# Sequence variants of a nanobody designed against a HicB family protein

Target, a HicB family protein: MIEYKGYIGKIEYDPEAKILHGDVINTRDVITFQGTSVAEIEKAFIDSVDDYINWCREENIEPEKPYSGKFNIRISPELHKKIAINAKSLNLSLNTFVEKALQHELASTGI

Starting binder, a 121-residue nanobody (VHH): EVQLVESGGGVVQPGGSLRLSCAASGFSLAGTPVYWYRQAAGIERELIASINSPGRKHYVKSVKGRFTISRDNSENTMYLQMNSLRAEDTGLYYCATGPYMSGHEARPKHWGQGTLVTVSS

Predicted structure:
């Protein structure tokens, strides 16, 4: 994946269209880019992000701040101890353990 | 060089149907937002239908339930199926594409030349 101004681009090859294409994965707004070479698609990513930001400002819209994946939480000291111990016993970082737990919770709500 | 070429416009009676096509060259429609716009005489172009990059479709109220936007990535072509046509649907129809979209707001980068649809008895 590639990064520019906090926007993270994911690139894929489309064999039917015979082209590299990509989209920003950490915004709700749609930002896409494409190219036929590594150099071309990397430039297209930068250009699409800059054009998106300029378009938003021309429309008096605040460009969406991309999701960084970083946020702070506050949990009980007892829960903190339990997850730290369990993550270590599973040979996982605390971050990895918590991320898996969040993914599980999202799947269990179904919505 | 990017080109979008519309076809399928014509004269049709009220209640009739038309299918517009837009063939793209020099640019892939795969994974890119695609749009249909309509321009009646003396009025600015209006966005009437779109597909965003995840594949979600959106329609303005005046065409919802009557028009269907679609895309065939293997043919690099987008379509507008227009059913239950009305006199107010008369106008130039443009296909367009561009790299970004915020909500249902678009700024197309590439435009077709337009195809005329006339709905009259």
């Amino acid at each position: 994946m590639i990064e520019y101004k906090g926007y993270i681009g994911k690139i894929e090859y489309d064999p039917e269209a015979k082209i590299l294409h990509g989209d920003v994965i950490n915004t709700r707004d749609v930002i896409t880019f494409q190219g036929t070479s590594v150099a071309e698609i990397e430039k297209a990513f930068i250009d699409s992000v800059d054009d998106y930001i300029n378009w938003c400002r021309e429309e008096n819209i605040e460009p969406e701040k991309p999701y960084s994946g970083k946020f702070n939480i506050r949990i009980s000291p007892e829960l903190h101890k339990k997850i730290a111990i369990n993550a270590k016993s599973l040979n996982l970082s605390l971050n990895t353990f918590v991320e898996k737990a969040l993914q599980h919770e999202l799947a269990s709500t179904g919505i | 060089e990017v080109q979008l070429v519309e076809s399928g416009g014509g004269v049709v009676q009220p209640g009739g149907s038309l299918r517009l096509s837009c063939a793209a060259s020099g640019f892939s429609l795969a994974g890119t937002p695609v749009y249909w716009y309509r321009q009646a005489a003396g009025i600015e172009r209006e966005l009437i239908a779109s597909i965003n990059s995840p594949g979600r479709k959106h329609y303005v109220k005046s065409v919802k339930g009557r028009f269907t936007i679609s895309r065939d990535n293997s043919e690099n072509t987008m379509y507008l199926q227009m059913n239950s046509l009305r006199a107010e649907d008369t106008g130039l129809y443009y296909c367009a594409t561009g790299p970004y979209m915020s909500g249902h707001e678009a700024r197309p980068k590439h435009w077709g030349q337009g195809t005329l649809v006339t709905v009259s008895s």

The target site combined a strand carrying Val30, Ile31, Thr32 and Gln34, the adjoining loop residues Arg28 and Asp29, and a helical surface that included Asp51, Tyr52, Trp55 and Glu58. The starting nanobody met it mainly through its CDR1 and CDR3 loops. Residues were numbered sequentially along each chain, without an antibody numbering scheme.

All structures and binding changes described here were predicted by computation, not observed in experiments. Each design was made by mutating the best binder so far, termed the parent sequence, and was compared with it.

## 1. Ser102→Trp and Lys109→His

The sequence containing Ser102→Trp and Lys109→His was predicted to bind the target more loosely. In the parent CDR3, Ser102 hydrogen-bonded to target Asp29 and lay against Trp55, while Lys109 only grazed target Asp51. The variant could not be placed reliably, so its contacts were unknown. A bulky indole may have been a poor substitute for the small hydroxyl, but the mutations were not tested separately.

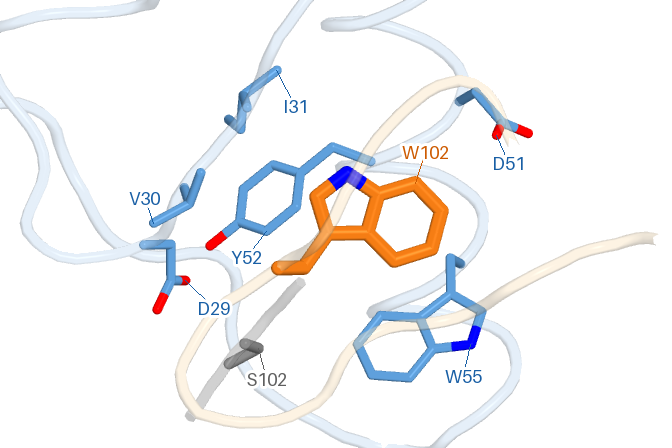
Ser102→Trp is shown near target Asp29 and Trp55, with the old side chain gray, the new one orange and target residues blue. In every panel, a dashed line is a polar contact in that particular model; the text counts only contacts that most of the models share.

## 2. Arg107→Ser

Given Arg107→Ser, the binder was expected to bind the target less well. Arg107, in CDR3, had rested on target Trp55 and formed a salt bridge with Glu58. No dependable binding geometry emerged for the variant. Serine has neither the reach nor the charge of arginine, which plausibly explained the loss.

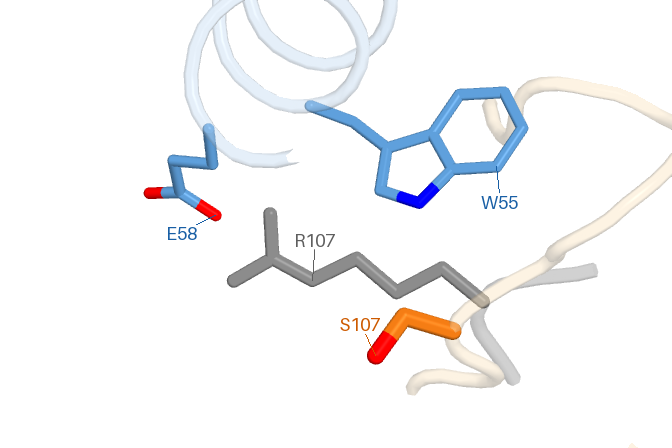
Arg107→Ser is overlaid on the parent pose beside target Trp55 and Glu58.

## 3. Thr32→Leu, Pro33→Leu, Tyr100→Arg and Glu105→Asp

The complex bearing Thr32→Leu, Pro33→Leu, Tyr100→Arg and Glu105→Asp was modelled as looser than that of the parent sequence. In CDR1, binder Thr32 had been peripheral and Pro33 had touched target Val30. In CDR3, Tyr100 had nestled among target Ile31, Asp51, Tyr52 and Trp55, and Glu105 had leaned on the same tryptophan. The new arrangement was uncertain. Placing a charge in the largely hydrophobic surroundings of position 100 was one possible cause among several.

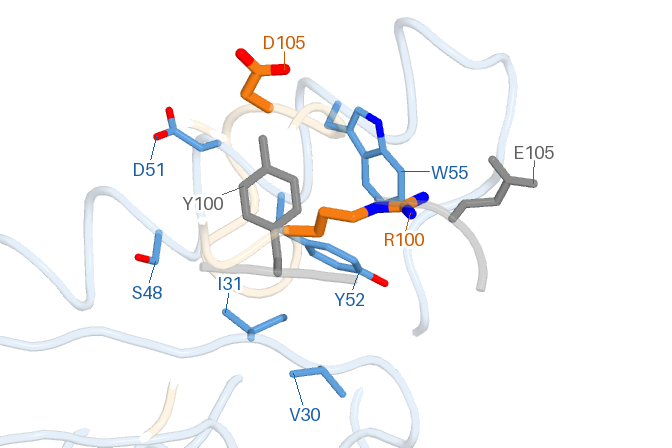
Tyr100→Arg and Glu105→Asp are superimposed on the parent pose near target Ile31, Asp51, Tyr52 and Trp55.

## 4. Ser53→Gln

Engineered into the parent sequence, Ser53→Gln left predicted binding about the same. The CDR2 serine had scarcely reached target Val30 and Thr32, whereas the longer glutamine lay against target Asp23 and Thr32. Elsewhere, binder Arg107 gained a salt bridge to target Glu59, and binder Ser28 lost contact with target Ile19. The exchange brought no evident advantage and was not retained.

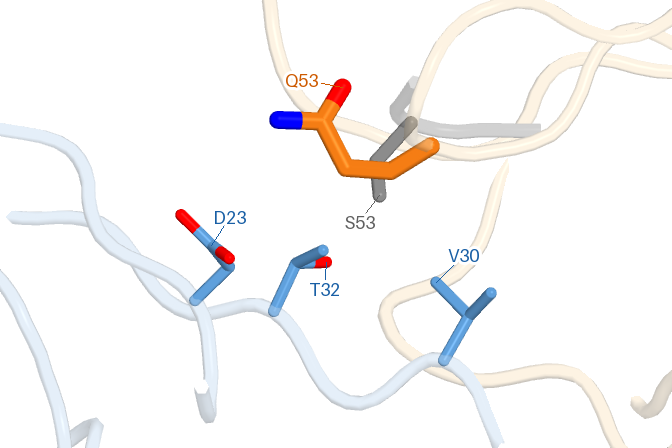
Ser53→Gln is shown with target Asp23, Val30 and Thr32.

## 5. Ala106→Val and Arg107→Phe

The sequence containing Ala106→Val and Arg107→Phe was computed to bind more loosely. Ala106, in CDR3, had only brushed target Trp55. Although the variant had no trustworthy placement, phenylalanine could not have reproduced the arginine's salt bridge to target Glu58. This agreed with design 2, though the branched valine may also have contributed.

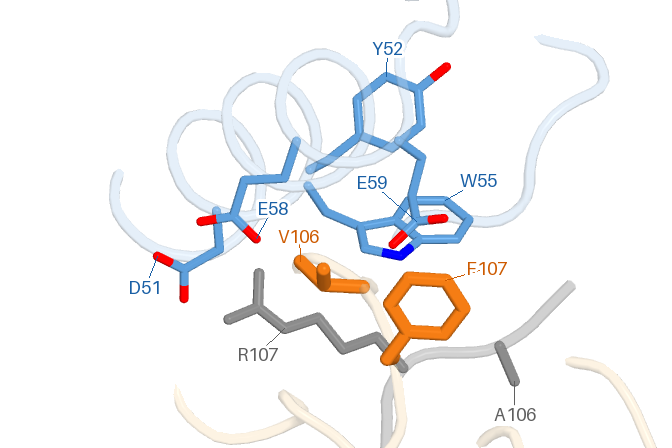
Ala106→Val and Arg107→Phe are overlaid on the parent pose near target Trp55, Glu58 and Glu59.

## 6. Thr32→Gln and Asn52→Phe

With Thr32→Gln and Asn52→Phe, the binder was expected to bind worse. Both original residues had been marginal: binder Thr32, in CDR1, skimmed target Thr32 and Gln34, and Asn52, in CDR2, skimmed target Val30. The variant's orientation was unresolved, and these faint contacts did not explain the decline.

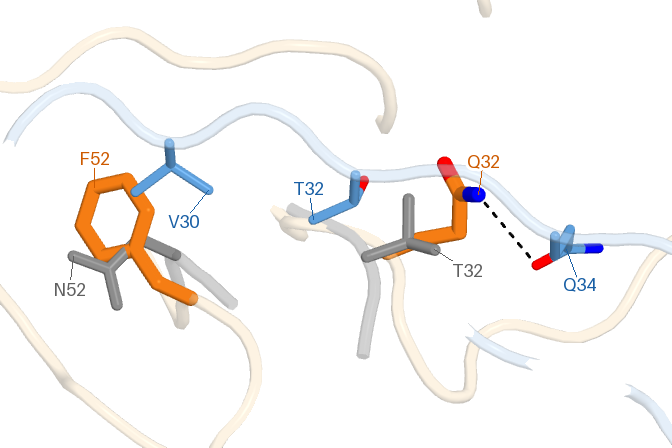
Thr32→Gln and Asn52→Phe are shown with target Val30, Thr32 and Gln34.

## 7. Gly31→His, Pro99→Leu, Tyr100→Phe and Ser102→Lys

The complex bearing Gly31→His, Pro99→Leu, Tyr100→Phe and Ser102→Lys was predicted to be far tighter, and this design became the parent sequence. Where Gly31 in CDR1 had hardly met the target, histidine hydrogen-bonded to target Asp14 and lay against both Asp14 and His21. Lys102 replaced the serine's hydrogen bond to target Asp29 with a salt bridge, and its long side chain contacted target Trp55 and Ile61.

Leu99 kept the backbone hydrogen bonds to target Thr32 and added contact with Ser48, while Phe100 had the same partners as tyrosine. Binder Thr32 also gained a hydrogen bond to target Thr32. The pairing of His31 and Lys102 with acidic residues was a plausible source of the gain, although no mutation was isolated here.

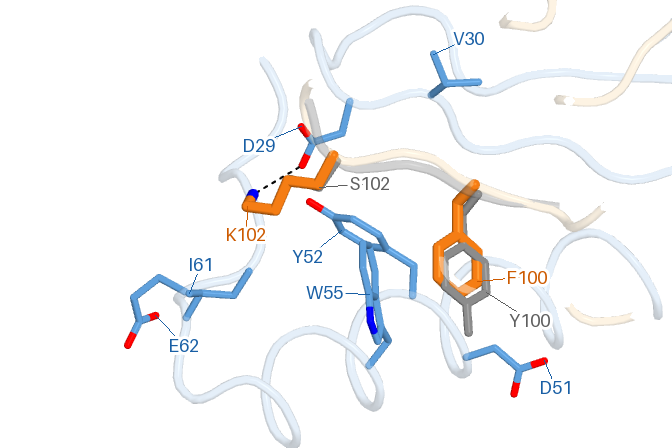
Tyr100→Phe and Ser102→Lys are shown among target Asp29, Tyr52, Trp55 and Ile61.

## 8. Asn52→Arg and Leu99→Pro

Introduced together, Asn52→Arg and Leu99→Pro tightened predicted binding, and both were carried forward. Unlike the shorter asparagine, Arg52 settled against target Val30 and hydrogen-bonded to the backbone of target Arg28. The restored Pro99 preserved the backbone bonds to target Thr32, although its contact with Ser48 and the hydrogen bond from binder Thr32 were lost. The longer reach from CDR2 may have been responsible, but so may the stiffening of CDR3 by proline.

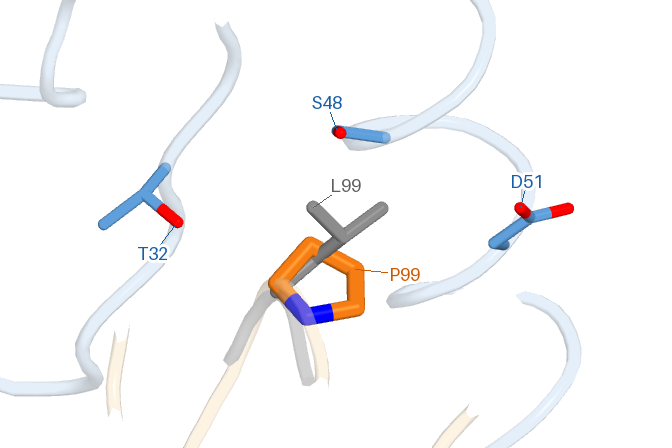
Leu99→Pro is shown with target Thr32, Ser48 and Asp51.

## 9. Pro33→Gly and Phe100→Arg

The sequence containing Pro33→Gly and Phe100→Arg was predicted to bind far more loosely. Pro33 had contacted target Val30 and Thr32, whereas glycine made no lasting contact. Arg100 left the patch formed by target Ile31, Asp51, Tyr52 and Trp55 and took over the backbone bonds to target Thr32 from Pro99.

The binder shifted: Met101 now met target Tyr52, Lys102 paired with the backbone of target Val30, and Arg52 lost its hydrogen bond. CDR3 thus appeared to slip by one residue, perhaps to avoid burying the new charge, though removal of the proline may also have mattered.

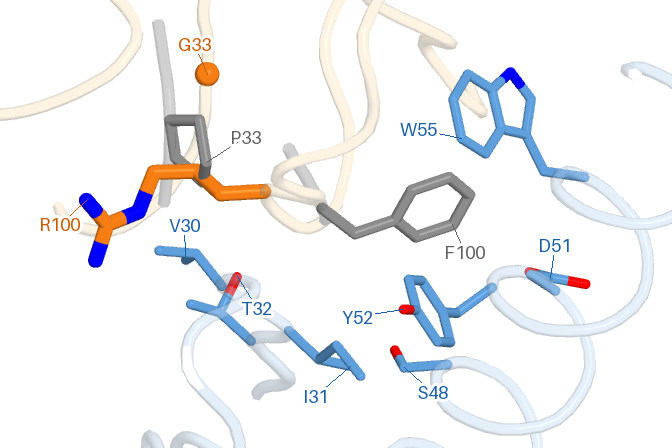
Pro33→Gly and Phe100→Arg are shown with target Val30, Thr32, Tyr52 and Trp55.

## 10. Pro99→Met and Phe100→Ile

Given Pro99→Met and Phe100→Ile, the binder was expected to bind much as before, and the parent sequence was kept. Met99 maintained the backbone bonds to target Thr32 and also rested against it. Ile100 lost target Ile31 but still met Asp51, Tyr52 and Trp55. Binder Lys102 moved from target Ile61 to Tyr52 and switched its salt bridge from Asp29 to Glu59. An aromatic ring therefore seemed dispensable at position 100 in this setting.

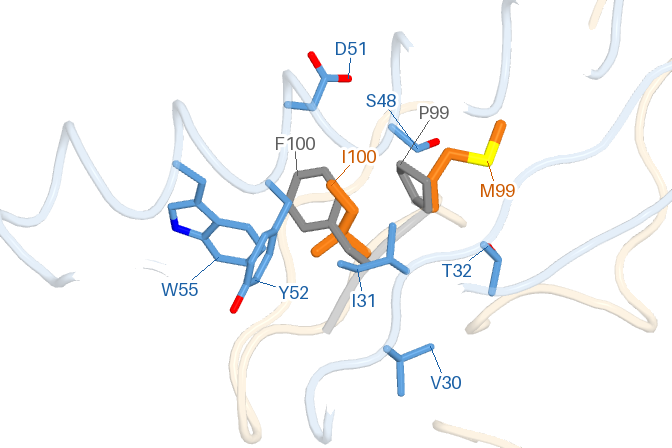
Pro99→Met and Phe100→Ile are shown with target Ile31, Thr32, Tyr52 and Trp55.

## 11. Phe100→Tyr

The complex bearing Phe100→Tyr was modelled as about equally tight, so phenylalanine remained. Both rings lay against target Ile31, Asp51, Tyr52 and Trp55. The hydroxyl appeared neutral, suggesting that the reverse mutation had contributed little to design 7.

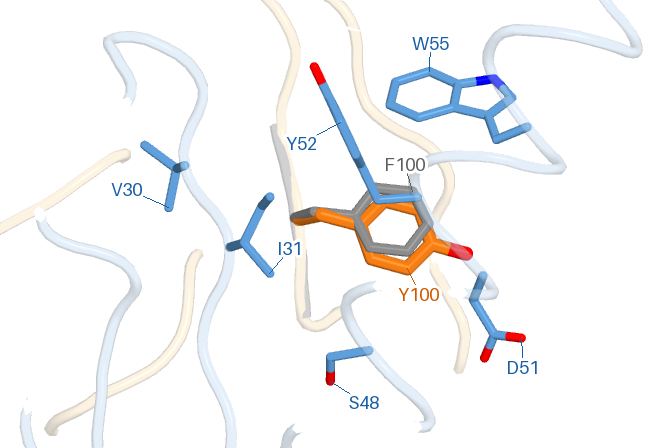
Phe100→Tyr is shown among target Ile31, Asp51, Tyr52 and Trp55.

## 12. Ser28→Asn and Phe100→Tyr

Engineered into the parent sequence, Ser28→Asn and Phe100→Tyr roughly preserved predicted binding and were not adopted. Asn28, in CDR1, kept the backbone hydrogen bond to target Gln34 and added contact with Ile19, while Tyr100 again matched phenylalanine. Taken with design 11, this implied that touching target Ile19 offered little.

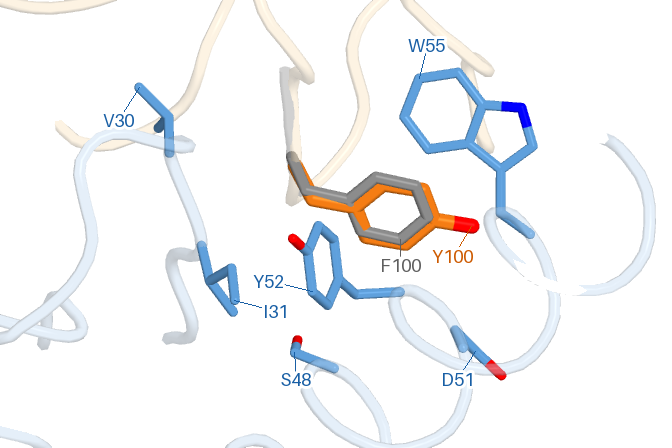
Phe100→Tyr is shown with target Val30, Ile31, Tyr52 and Trp55.

## 13. Pro99→Gln and Phe100→Val

The sequence containing Pro99→Gln and Phe100→Val was computed to bind with essentially unchanged tightness and did not replace the parent. Gln99 lay against target Thr32 with its backbone bonds intact, and the small Val100 retained only target Tyr52 and Trp55. Binder Lys102 again traded target Asp29 for Glu59, and binder Glu105 came close to the like charge of Glu59. Hydrophobic contact with the target's aromatic pair may have been sufficient at position 100.

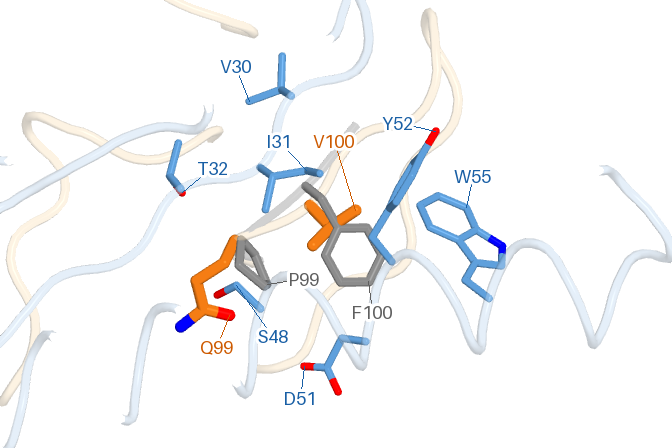
Pro99→Gln and Phe100→Val are shown with target Thr32, Tyr52 and Trp55.

## 14. Ala106→Gly

With Ala106→Gly, the binder was expected to bind better, and this design became the parent sequence. Alanine and glycine alike only grazed target Trp55, so the contacts did not explain the gain. Glycine permits backbone angles that are unfavorable for other residues and may have eased the CDR3 conformation beside Arg107.

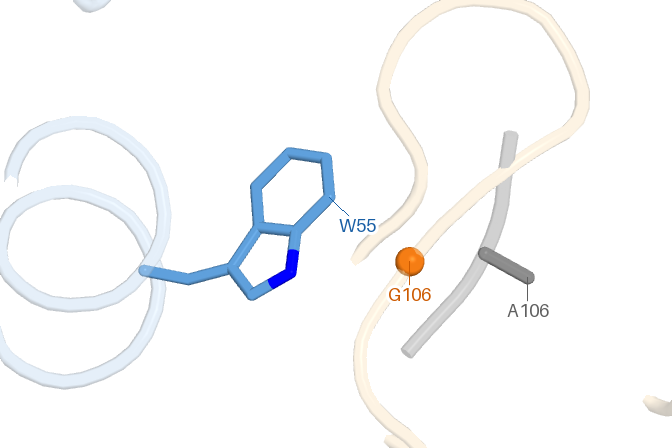
Ala106→Gly is shown beside target Trp55.

## 15. His31→Arg, Pro99→Phe, Phe100→Lys and Lys102→Val

The complex bearing His31→Arg, Pro99→Phe, Phe100→Lys and Lys102→Val was predicted to be far looser. In the parent, His31 had hydrogen-bonded to target Asp14, Pro99 had paired with target Thr32, Phe100 had covered the hydrophobic patch, and Lys102 had formed a salt bridge with target Asp29. No reliable pose was obtained for the variant. Valine could not supply that salt bridge, and Lys100 put a charge at a hydrophobic position, but the individual effects were inseparable.

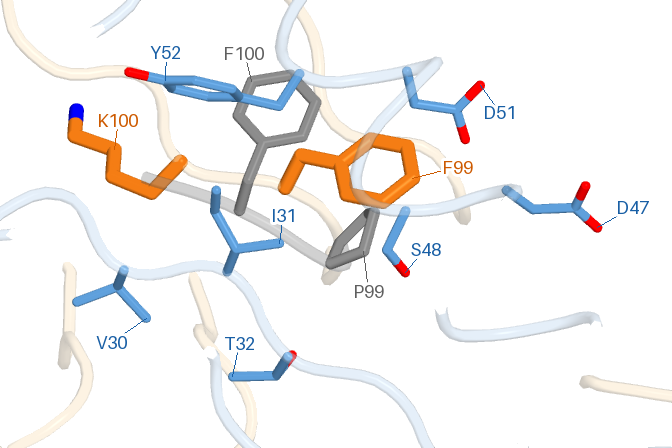
Pro99→Phe and Phe100→Lys are superimposed on the parent pose near target Ile31, Thr32, Ser48 and Tyr52.

## 16. Pro99→Gln and Arg107→Ile

Introduced into the parent sequence, Pro99→Gln and Arg107→Ile greatly loosened predicted binding. Gln99 held the backbone bonds to target Thr32 but lacked the Ser48 contact that proline made in this parent. Ile107 still lay on target Trp55, without the salt bridge to Glu58. Because Gln99 had been tolerated in design 13 and replacing Arg107 alone had been harmful in design 2, loss of the arginine was the likelier cause.

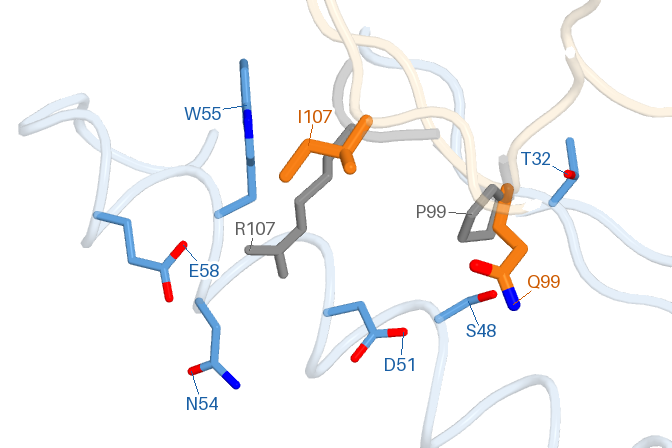
Pro99→Gln and Arg107→Ile are shown with target Thr32, Ser48, Trp55 and Glu58.

## 17. Phe27→Leu and Pro33→Ala

The sequence containing Phe27→Leu and Pro33→Ala was modelled to bind much more loosely. Phe27 had rested on target Gln34, which leucine scarcely reached, and Ala33 lost the proline's contact with target Val30. Binder Arg52 also lost contact with Val30, although His31 gained packing against target Asp14. The smaller side chains probably left CDR1 fitting the strand less closely, but neither mutation was tested alone.

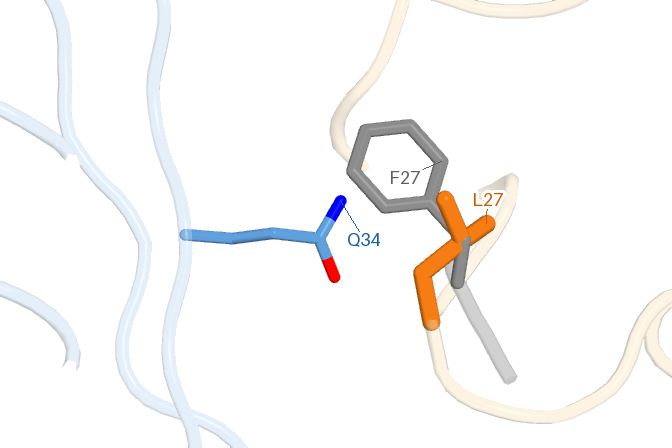
Phe27→Leu is shown beside target Gln34.

## 18. Pro99→Gly and Arg107→Ala

Given Pro99→Gly and Arg107→Ala, the binder was expected to bind worse. Gly99 kept the backbone bonds to target Thr32 but lost Ser48, and Ala107 touched target Trp55 without bridging to Glu58. New contacts from binder Thr32 and Pro33 to target Thr32 evidently did not compensate. The missing salt bridge was again a likely factor, possibly alongside greater flexibility at position 99.

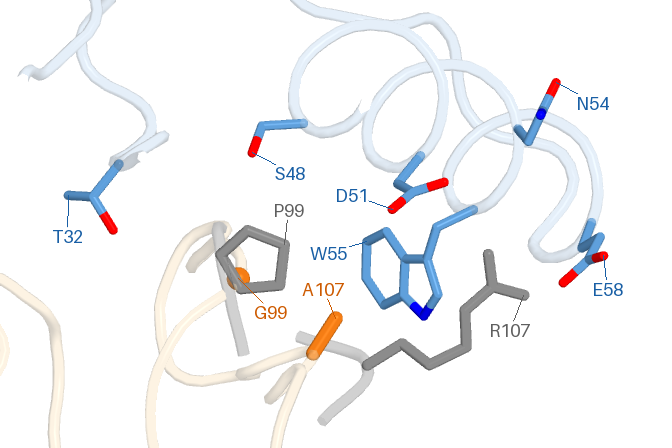
Pro99→Gly and Arg107→Ala are shown with target Thr32, Ser48, Trp55 and Glu58.

## Final sequence and interface preferences

The best sequence overall was design 14: EVQLVESGGGVVQPGGSLRLSCAASGFSLAHTPVYWYRQAAGIERELIASIRSPGRKHYVKSVKGRFTISRDNSENTMYLQMNSLRAEDTGLYYCATGPFMKGHEGRPKHWGQGTLVTVSS

It differed from the start by Gly31→His, Asn52→Arg, Tyr100→Phe, Ser102→Lys and Ala106→Gly. It was predicted to bind far better than the start, with a confidently modelled interface.

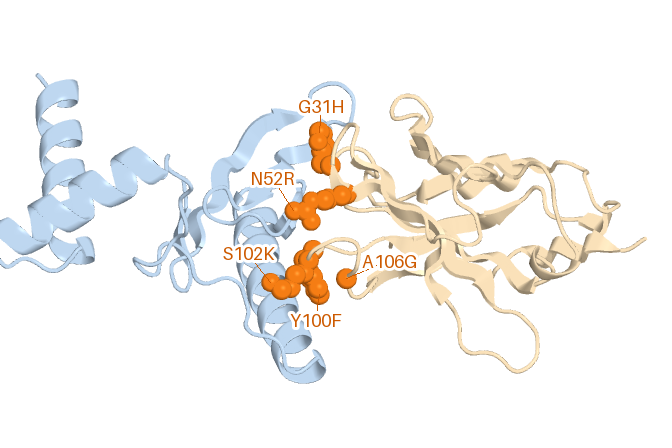
The whole final complex is shown with the target pale blue, the binder pale orange and side chains that differ from the start as orange spheres.

The predictions favored a CDR3 that paired with the target strand, through the backbones of binder residues 99 and 101 to target Thr32 and Val30, and set an uncharged, hydrophobic residue 100 against target Tyr52 and Trp55. Phenylalanine and tyrosine were interchangeable there, while isoleucine and valine were tolerated alongside methionine and glutamine, respectively, at position 99. Long, positively charged side chains suited the acidic rim: binder Lys102 and Arg107 both lay on target Trp55 while reaching Asp29 and Glu58, respectively. Glycine was preferred at binder position 106.

Outside CDR3, the favored binder kept Phe27 against target Gln34 and Pro33 against target Val30, with His31 and Arg52 hydrogen-bonding to target Asp14 and the Arg28 backbone. Support for these residues, as for Lys102, came only from combined mutations. The predictions argued most clearly against replacing Arg107. They also disfavored every design that put a positive charge at position 100 or replaced Pro33, although those changes were never tested alone.